Designing a minibinder against a JAB domain protein

The surface this binder covers is made of a few strand segments and their neighboring loops, where aromatic and aliphatic side chains lie among charged ones. It belongs to a JAB domain-containing protein from the TACK group of archaea.

Target sequence: MFFGKKKTQTRIPVRRMVVLARQAADGVITYAKSCHPNEGILILQGKHKENTTFITGLVIPPFSTHGPFYSGFSGYELPFDLSYIGTVHSHPSGSMRPSLEDLHNYFGVVSLIISHPYDYQTISAFDRNGNSLDLEISAE

Starting binder, a helical protein of 90 residues: SEENEKRIDELLEEVKPLLEEIMEEVKKNGVVNKQKHKAQQFFQYAELGDNEDAKEALYSIDTSEFDEKAKELFEKVKEIFEEIIEIRKQ

Predicted structure:
Amino acid sequence: MFFGKKKTQTRIPVRRMVVLARQAADGVITYAKSCHPNEGILILQGKHKENTTFITGLVIPPFSTHGPFYSGFSGYELPFDLSYIGTVHSHPSGSMRPSLEDLHNYFGVVSLIISHPYDYQTISAFDRNGNSLDLEISAE
Amino acid sequence: SEENEKRIDELLEEVKPLLEEIMEEVKKNGVVNKQKHKAQQFFQYAELGDNEDAKEALYSIDTSEFDEKAKELFEKVKEIFEEIIEIRKQ
């Protein structure tokens, strides 16, 4: 499902930066490895300010499901918390691109994918339309 | 402009506690609030400057089970969002 901008643009869109805290990145890697060979999914905590989305925490979502080719959770069971800004899920296949199903079930303002073999270099970020976002892993 | 971005940030900071108060008011009354996802989507799209998706999320919220306090807060949220839209047209 595309939620992209209208085809006629009067200005160049500002590209968004995603900053992933180091301890959150480490948590994502550990969780993905523990779920392997099934997909894992986590809720991302953080904030968006100006042109930057900051990710500083992880939450295990309620009533999550996991399989080798899917992962999900119930949005209705998730508490209202504006710090829940997106999701990360793992791809045991090694694919670094969102599937059509991933885009259909997009939650929040940022989606991270961590792909086998699960390292900093295999984390990628996408907007709700599947466009790549710039990703930086911060020391802090 | 920088002045406009600061004003939009101020307005978003005003909306945040209103949404939180609406959700707490609905939760306090024991109603299963299926509208919370739409409220979250509204705020997140509004932050990103995606006015059309923010508007769709906000105006699709079903307020039929909100009490009078929650409905009044929701009207304030709509007013603030319309101000954000007007600023962004400049």
């Amino acid at each position: 499902m595309f939620f992209g901008k209208k085809k006629t643009q009067t200005r160049i869109p500002v590209r968004r930066m995603v900053v992933l805290a180091r301890q959150a990145a480490d948590g994502v890697i550990t969780y993905a490895k523990s779920c392997h060979p099934n997909e894992g999914i986590l809720i991302l905590q953080g904030k968006h300010k100006e042109n930057t989305t900051f990710i500083t925490g992880l939450v295990i979502p309620p009533f999550s499901t996991h399989g080798p080719f899917y992962s999900g959770f119930s949005g209705y069971e998730l508490p209202f918390d504006l710090s829940y800004i997106g999701t990360v899920h793992s791809h045991p296949s090694g694919s670094m691109r969102p599937s059509l199903e991933d885009l259909h079930n997009y939650f929040g303002v940022v989606s991270l994918i961590i792909s086998h073999p699960y390292d900093y270099q295999t984390i990628s970020a996408f907007d709700r339309n599947g466009n790549s976002l710039d990703l930086e892993i911060s020391a802090e | 402009s920088e002045e406009n971005e600061k004003r939009i940030d101020e307005l978003l900071e005003e909306v945040k506690p209103l949404l939180e108060e609406i959700m707490e008011e609905v939760k306090k009354n024991g109603v299963v609030n299926k509208q919370k996802h739409k409220a979250q989507q509204f705020f997140q799209y509004a932050e990103l400057g995606d006015n059309e998706d923010a508007k769709e999320a906000l105006y699709s919220i079903d307020t039929s089970e909100f009490d009078e306090k929650a409905k009044e807060l929701f009207e304030k949220v709509k007013e603030i969002f319309e101000e954000i839209i007007e600023i962004r047209k400049q």

All structures here are computer models, and every effect on binding is predicted from them rather than measured. Each mutant is made from the best design so far and compared with it, and its substitutions carry forward only if it ranks higher.

What happens when the binder takes L19F in helix 1 and D53N in helix 3? The mutant ranks lower. Binder L19 rests against target F80, which the larger phenylalanine only grazes, and neutral asparagine gives up the salt bridge from D53 to target R128. Either loss could be responsible.

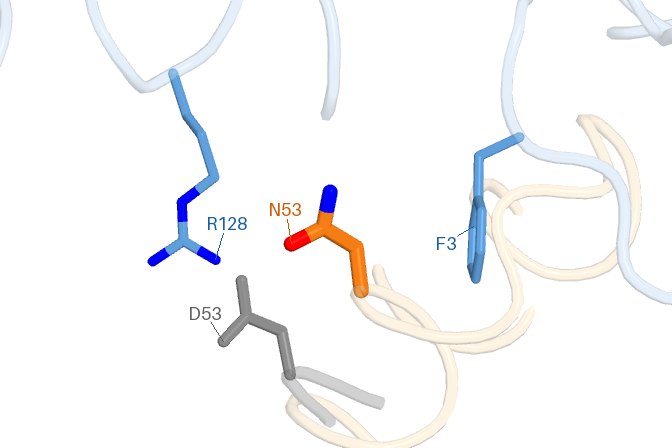
Binder D53N near target F3 and R128, with the old side chain gray, the new one orange and target residues blue. Only one of the repeated predictions is pictured each time, with dashes for its possible hydrogen bonds; the description keeps to bonds found in a majority of the models.

How does helix 2 respond to K36Y with L48N? Predicted affinity falls sharply. Binder K36 hydrogen bonds to the backbone of target Y76 and L78 and touches F80, while binder L48 nestles among target R16, H48 and V109. The mutant cannot be placed reliably, so its new contacts are unknown.

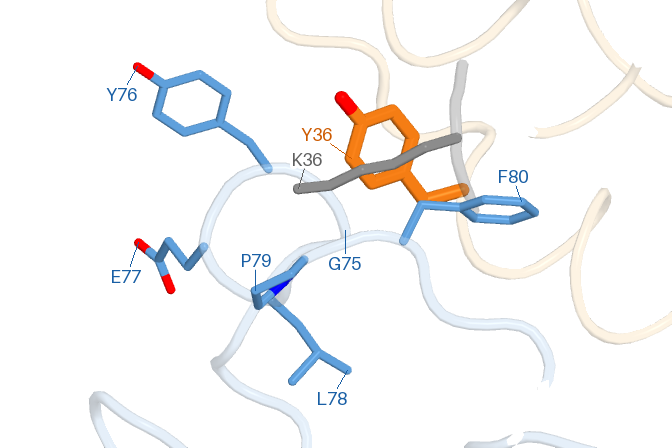
Binder K36Y beside target Y76, L78 and F80.

What does L19Y do alone in helix 1? It is predicted to destabilize the complex. Tyrosine still meets target F80, but the binder shifts, and its M23, Q40 and E47 lose touch with target F80, F107 and H48, respectively. A ring may fit this position less comfortably than leucine.

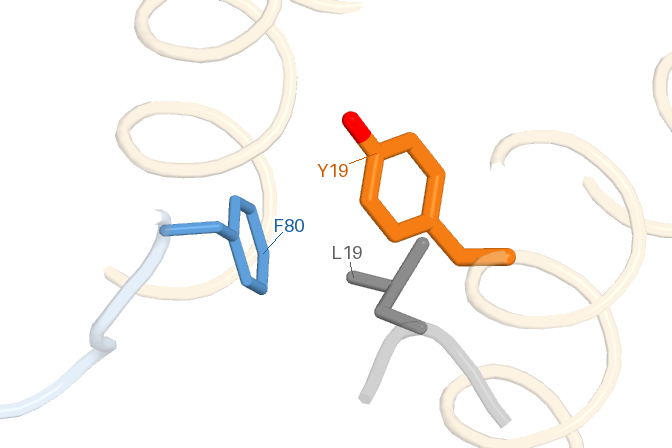
Binder L19Y with target F80.

Where do M23N in helix 1 and E79P in helix 4 leave the design? It is inferior by the score. Asparagine keeps methionine's contact with target F80 and adds a hydrogen bond to its backbone, but binder K16, Q40 and F43 all leave target L82. Binder position 79 has no lasting target contact before or after, though proline could disturb its helix.

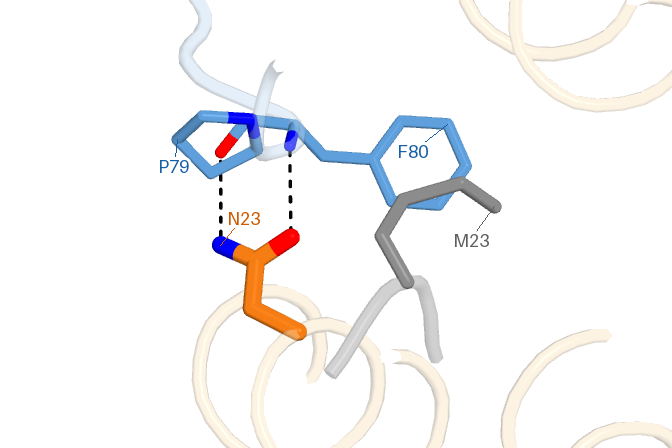
Binder M23N near target P79 and F80, with the old binder overlaid on the new pose.

What comes of Q41L in helix 2? Predicted affinity rises, and Q41L is carried forward. Glutamine has no consistent partner, whereas leucine lies against target G108. Glycine leaves its backbone accessible, plausibly offering a flat surface for a nonpolar side chain. The binder also shifts, gaining a salt bridge from its D9 to target K49 and losing the one from D53 to target R128.

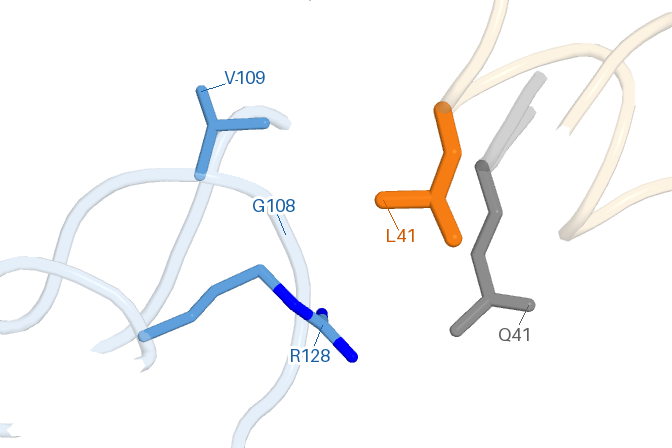
Binder Q41L with target G108, V109 and R128.

Does N33P in helix 2 change the ranking? It stays about level, so N33 remains. Proline touches target Y76, where asparagine has no persistent contact in this design, but the added contact brings no clear benefit.

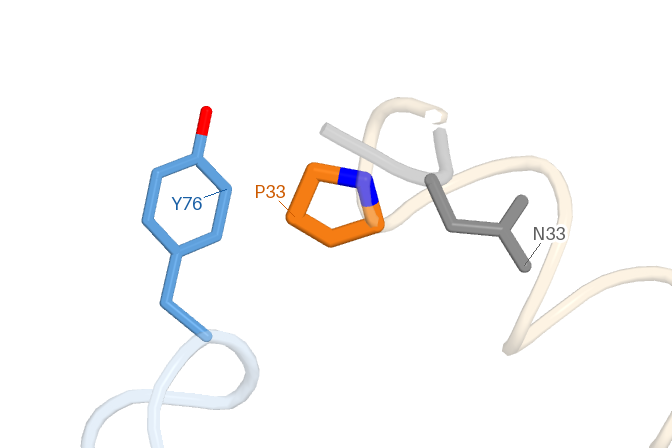
Binder N33P beside target Y76, with the old binder overlaid on the new pose.

How does H37Y fare, one turn along the same helix? It ranks lower. Tyrosine preserves histidine's contact with target F107 and adds a hydrogen bond to the backbone of target G108. These apparently favorable contacts do not explain the result.

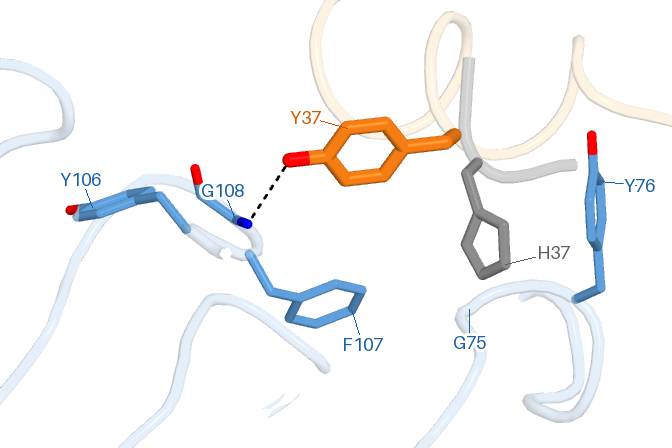
Binder H37Y among target Y76, F107 and G108.

What if helix 2 takes Q40Y and E47Y? The pair is predicted to destabilize the complex. Binder position 40 trades target F80, D81 and L82 for Y84, F107 and G108, while position 47 stays against target H48. Binder L41 loses target G108, and binder Q44 rearranges its hydrogen bonds. Neither substitution can be singled out.

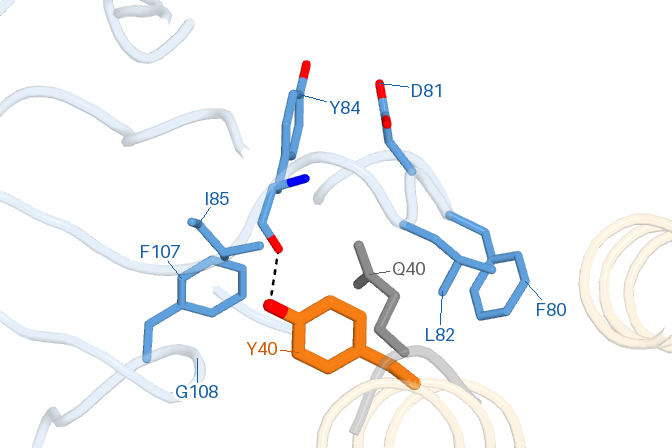
Binder Q40Y with target F80, L82, Y84, F107 and G108.

What is the effect of two glutamates, D9E in helix 1 and Y45E in helix 2? The mutant is far inferior by the score. Lengthening binder D9 replaces its salt bridge to target K49 with a close, probably repulsive approach to target E50. Binder E45 pairs with target R128 but gives up tyrosine's packing against V109 and R128. A new salt bridge need not repay what is lost around it.

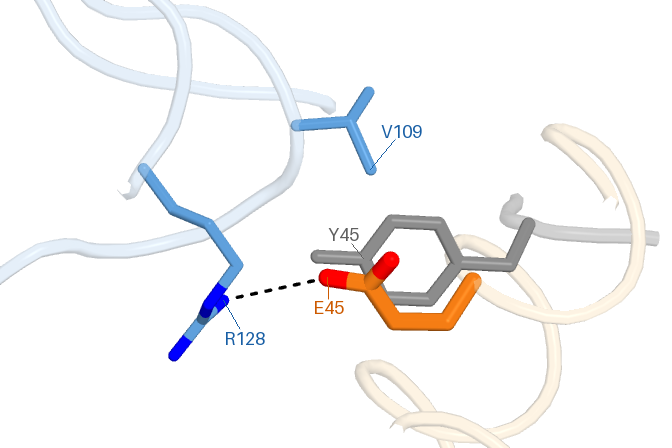
Binder Y45E beside target V109 and R128.

How does K16I in helix 1 compare? Predicted affinity falls. Both side chains touch target L82, but binder Q44 loses its contact with target H48 and its hydrogen bond to the L82 backbone. Lysine's long carbon chain may already supply the nonpolar surface needed here.

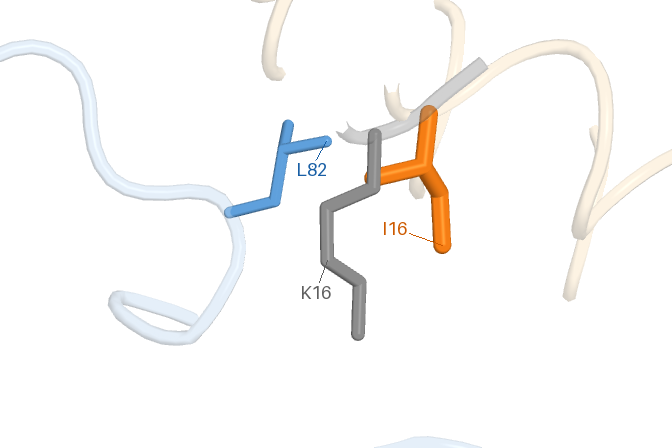
Binder K16I with target L82.

What follows when L41F and L48F turn two helix 2 leucines aromatic? The design ranks far lower. Binder position 41 moves from target G108 to F107, and position 48 keeps target R16 and H48 but loses V109. One or both rings may be too bulky for the spaces leucine fills.

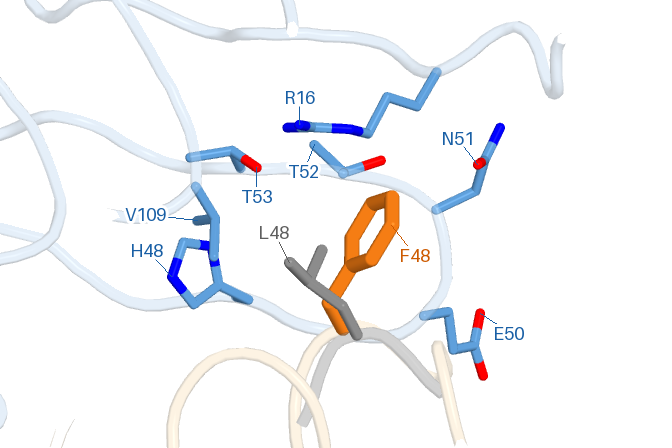
Binder L48F among target R16, H48, N51 and V109.

What about K16E in helix 1 with Q44I in helix 2? Together they are predicted to destabilize the complex severely. Binder K16 touches target L82, and binder Q44 hydrogen bonds to the backbone of target L82 and Y84 while contacting H48, I85 and V109. Isoleucine's side chain cannot form those bonds, which may matter, but there is no trustworthy model of the new interface.

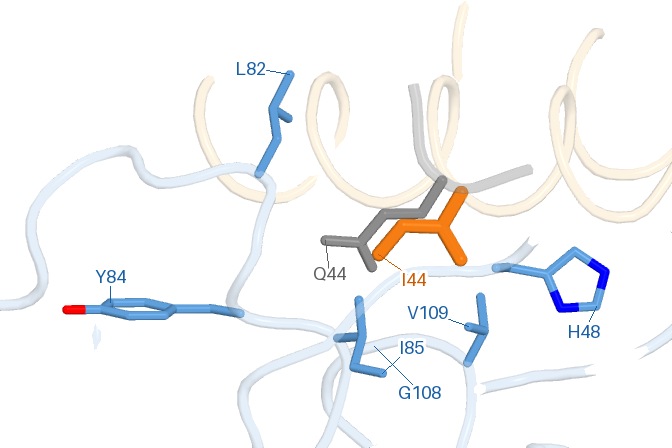
Binder Q44I with target H48, L82, Y84 and V109.

Where does L19F in helix 1 rank when paired with F43N in helix 2? Far lower than the best design so far. Binder position 19 still reaches target F80, but the small, polar asparagine loses the contact between binder F43 and target L82. Uncovering that leucine could be costly, although the binder also shifts and loses its salt bridge to target K49.

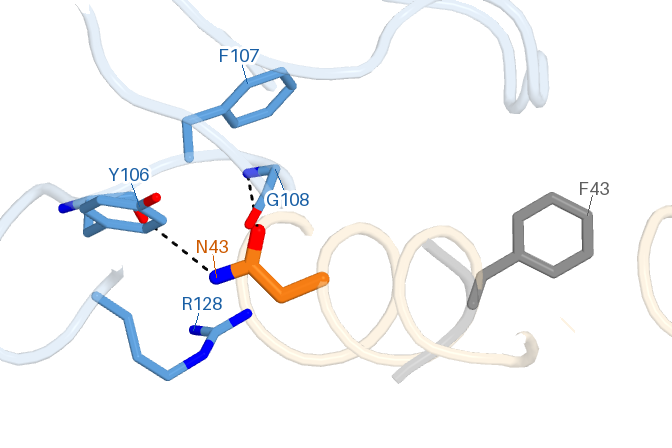
Binder F43N with target Y106, F107, G108 and R128, the old binder overlaid on the new pose.

What do H37Y and Q40Y do together in helix 2? They are predicted to stabilize the complex, and both are kept alongside Q41L. Binder Y37 retains target F107 and hydrogen bonds to the G108 backbone. Binder Y40 gives up glutamine's contacts with target D81 and L82 but spans F80, Y84, F107 and G108, bonding to the Y84 backbone.

H37Y alone ranks lower in the same background, so adding Q40Y reverses that outcome, perhaps by linking the target's aromatic loops. Whether Y40 needs Y37 remains open, because Q40Y has not been tried alone.

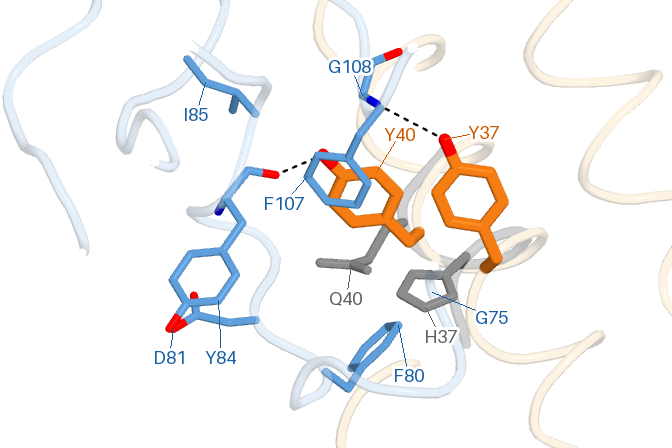
Binder Q40Y and H37Y with target F80, Y84, F107 and G108.

How does the design take E20Y in helix 1 and F43Y in helix 2? The mutant is superior by the score, and both substitutions carry forward. Binder E20 touches only target F80, whereas Y20 covers F80, D81 and L82 and hydrogen bonds to the L82 backbone. Binder position 43 stays against target L82. The visible change is at position 20, but the two contributions cannot be separated.

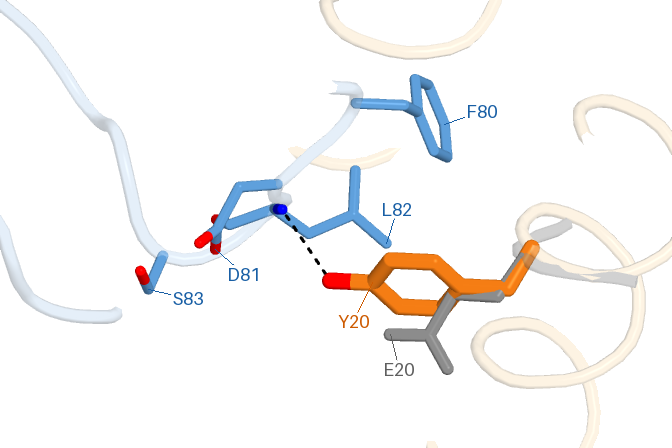
Binder E20Y along target F80, D81, L82 and S83.

What happens with E5P and L19I, both in helix 1? Predicted affinity falls steeply. Proline removes a negative charge near target E50 and scarcely reaches that residue, while isoleucine keeps leucine's contact with target F80. The binder shifts, however, losing its salt bridge to target K49 and the contact from Y37 to target F107. Both new residues favor helices less than those they replace, a possible cause.

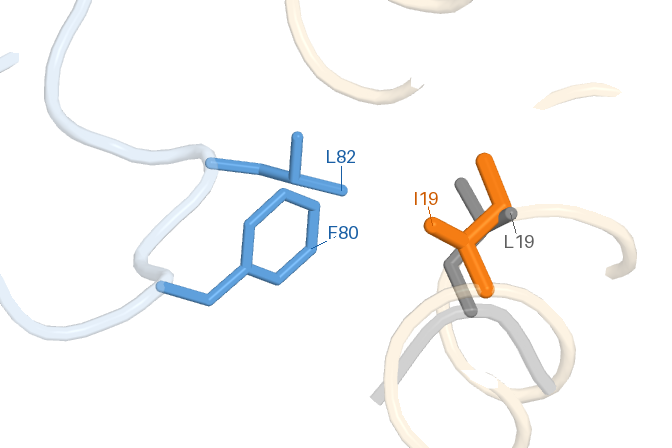
Binder L19I near target F80 and L82.

How do Y20D in helix 1 and Q44P in helix 2 fare? They rank much lower. Aspartate only brushes target F80 and L82, which tyrosine covers. Proline keeps target V109 but loses glutamine's hydrogen bonds to target H48 and the L82 backbone. The binder shifts too, and lost packing, lost bonds or a distorted helix could each contribute.

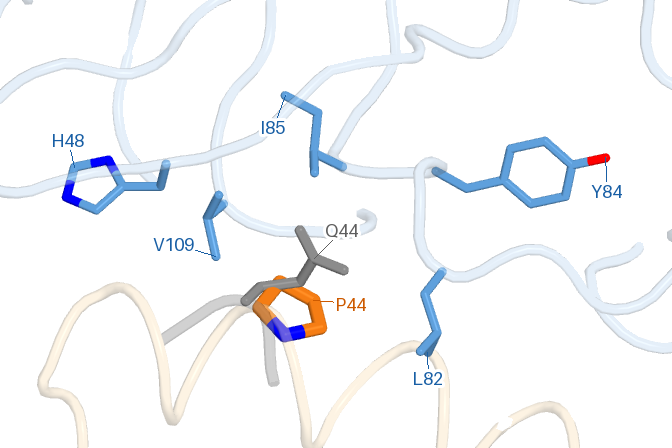
Binder Q44P with target H48, L82, Y84 and V109.

Does L41I, an exchange of isomers in helix 2, make a difference? It is predicted to destabilize the complex greatly. In the best design so far, binder L41 lies against target G108, whereas isoleucine merely skims target R128 and the binder moves. Branching closer to the backbone seems to spoil the fit, suggesting that shape matters here as well as nonpolar character.

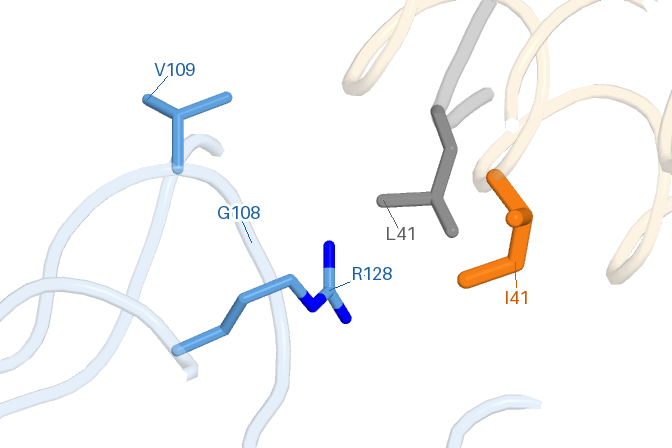
Binder L41I near target G108, V109 and R128.

What results from K16Y in helix 1 with L48N in helix 2? The mutant is markedly inferior by the score. Binder K16 rests on target L82, and binder L48 contacts target R16, H48, N51 and V109, but the mutant's placement is too uncertain to read. Both mutants containing L48N behave this way, which casts suspicion on it without isolating it.

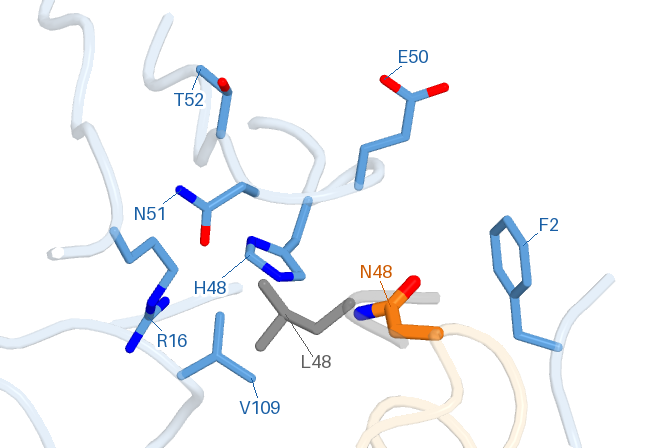
Binder L48N among target R16, H48, N51 and V109.

The best design overall carries E20Y, H37Y, Q40Y, Q41L and F43Y. It ranks far higher than the start, and its interface is predicted with confidence.

Final sequence: SEENEKRIDELLEEVKPLLYEIMEEVKKNGVVNKQKYKAYLFYQYAELGDNEDAKEALYSIDTSEFDEKAKELFEKVKEIFEEIIEIRKQ

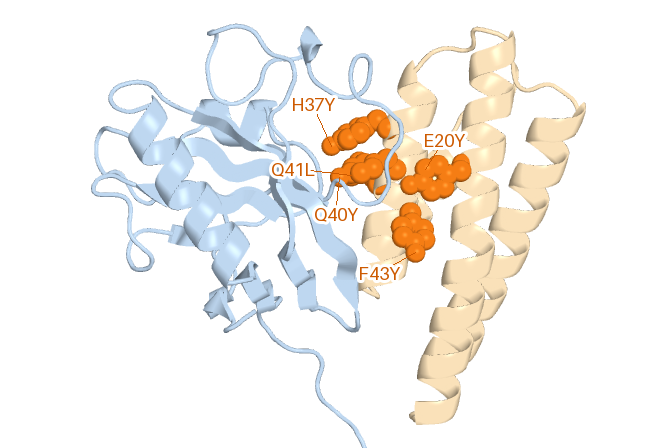
The final complex, with the target pale blue, the binder pale orange and side chains that differ from the start as orange spheres.

The predictions favor a binder that covers target F80 and L82 with nonpolar surface while hydrogen bonding to the nearby backbone. Binder L19, M23, K36 and A39 surround F80, K16 and Y43 cover L82, and Y20 reaches both. Tyrosines at binder positions 20, 37 and 40, each gained as part of a pair, combine packing with backbone hydrogen bonds, and the latter two extend the interface to target F107 and G108.

They also favor leucine at binder position 41, against target G108. On the less direct evidence of paired substitutions, they favor keeping leucine at binder position 48, hydrogen-bonding side chains at K36 and Q44, and the short D9 beside target K49.

The changes to avoid on the binder are isoleucine at 16 or 41, tyrosine at 19, and Y37 without Y40. Other replacements for L19, small polar residues at 20, 23, 43 or 48, rings at 41 and 48, and prolines at 5, 44 or 79 appear only in lower-ranked pairs and deserve caution. Above all, the predictions favor side chains that fit together, since an extra contact alone often fails to lift the design.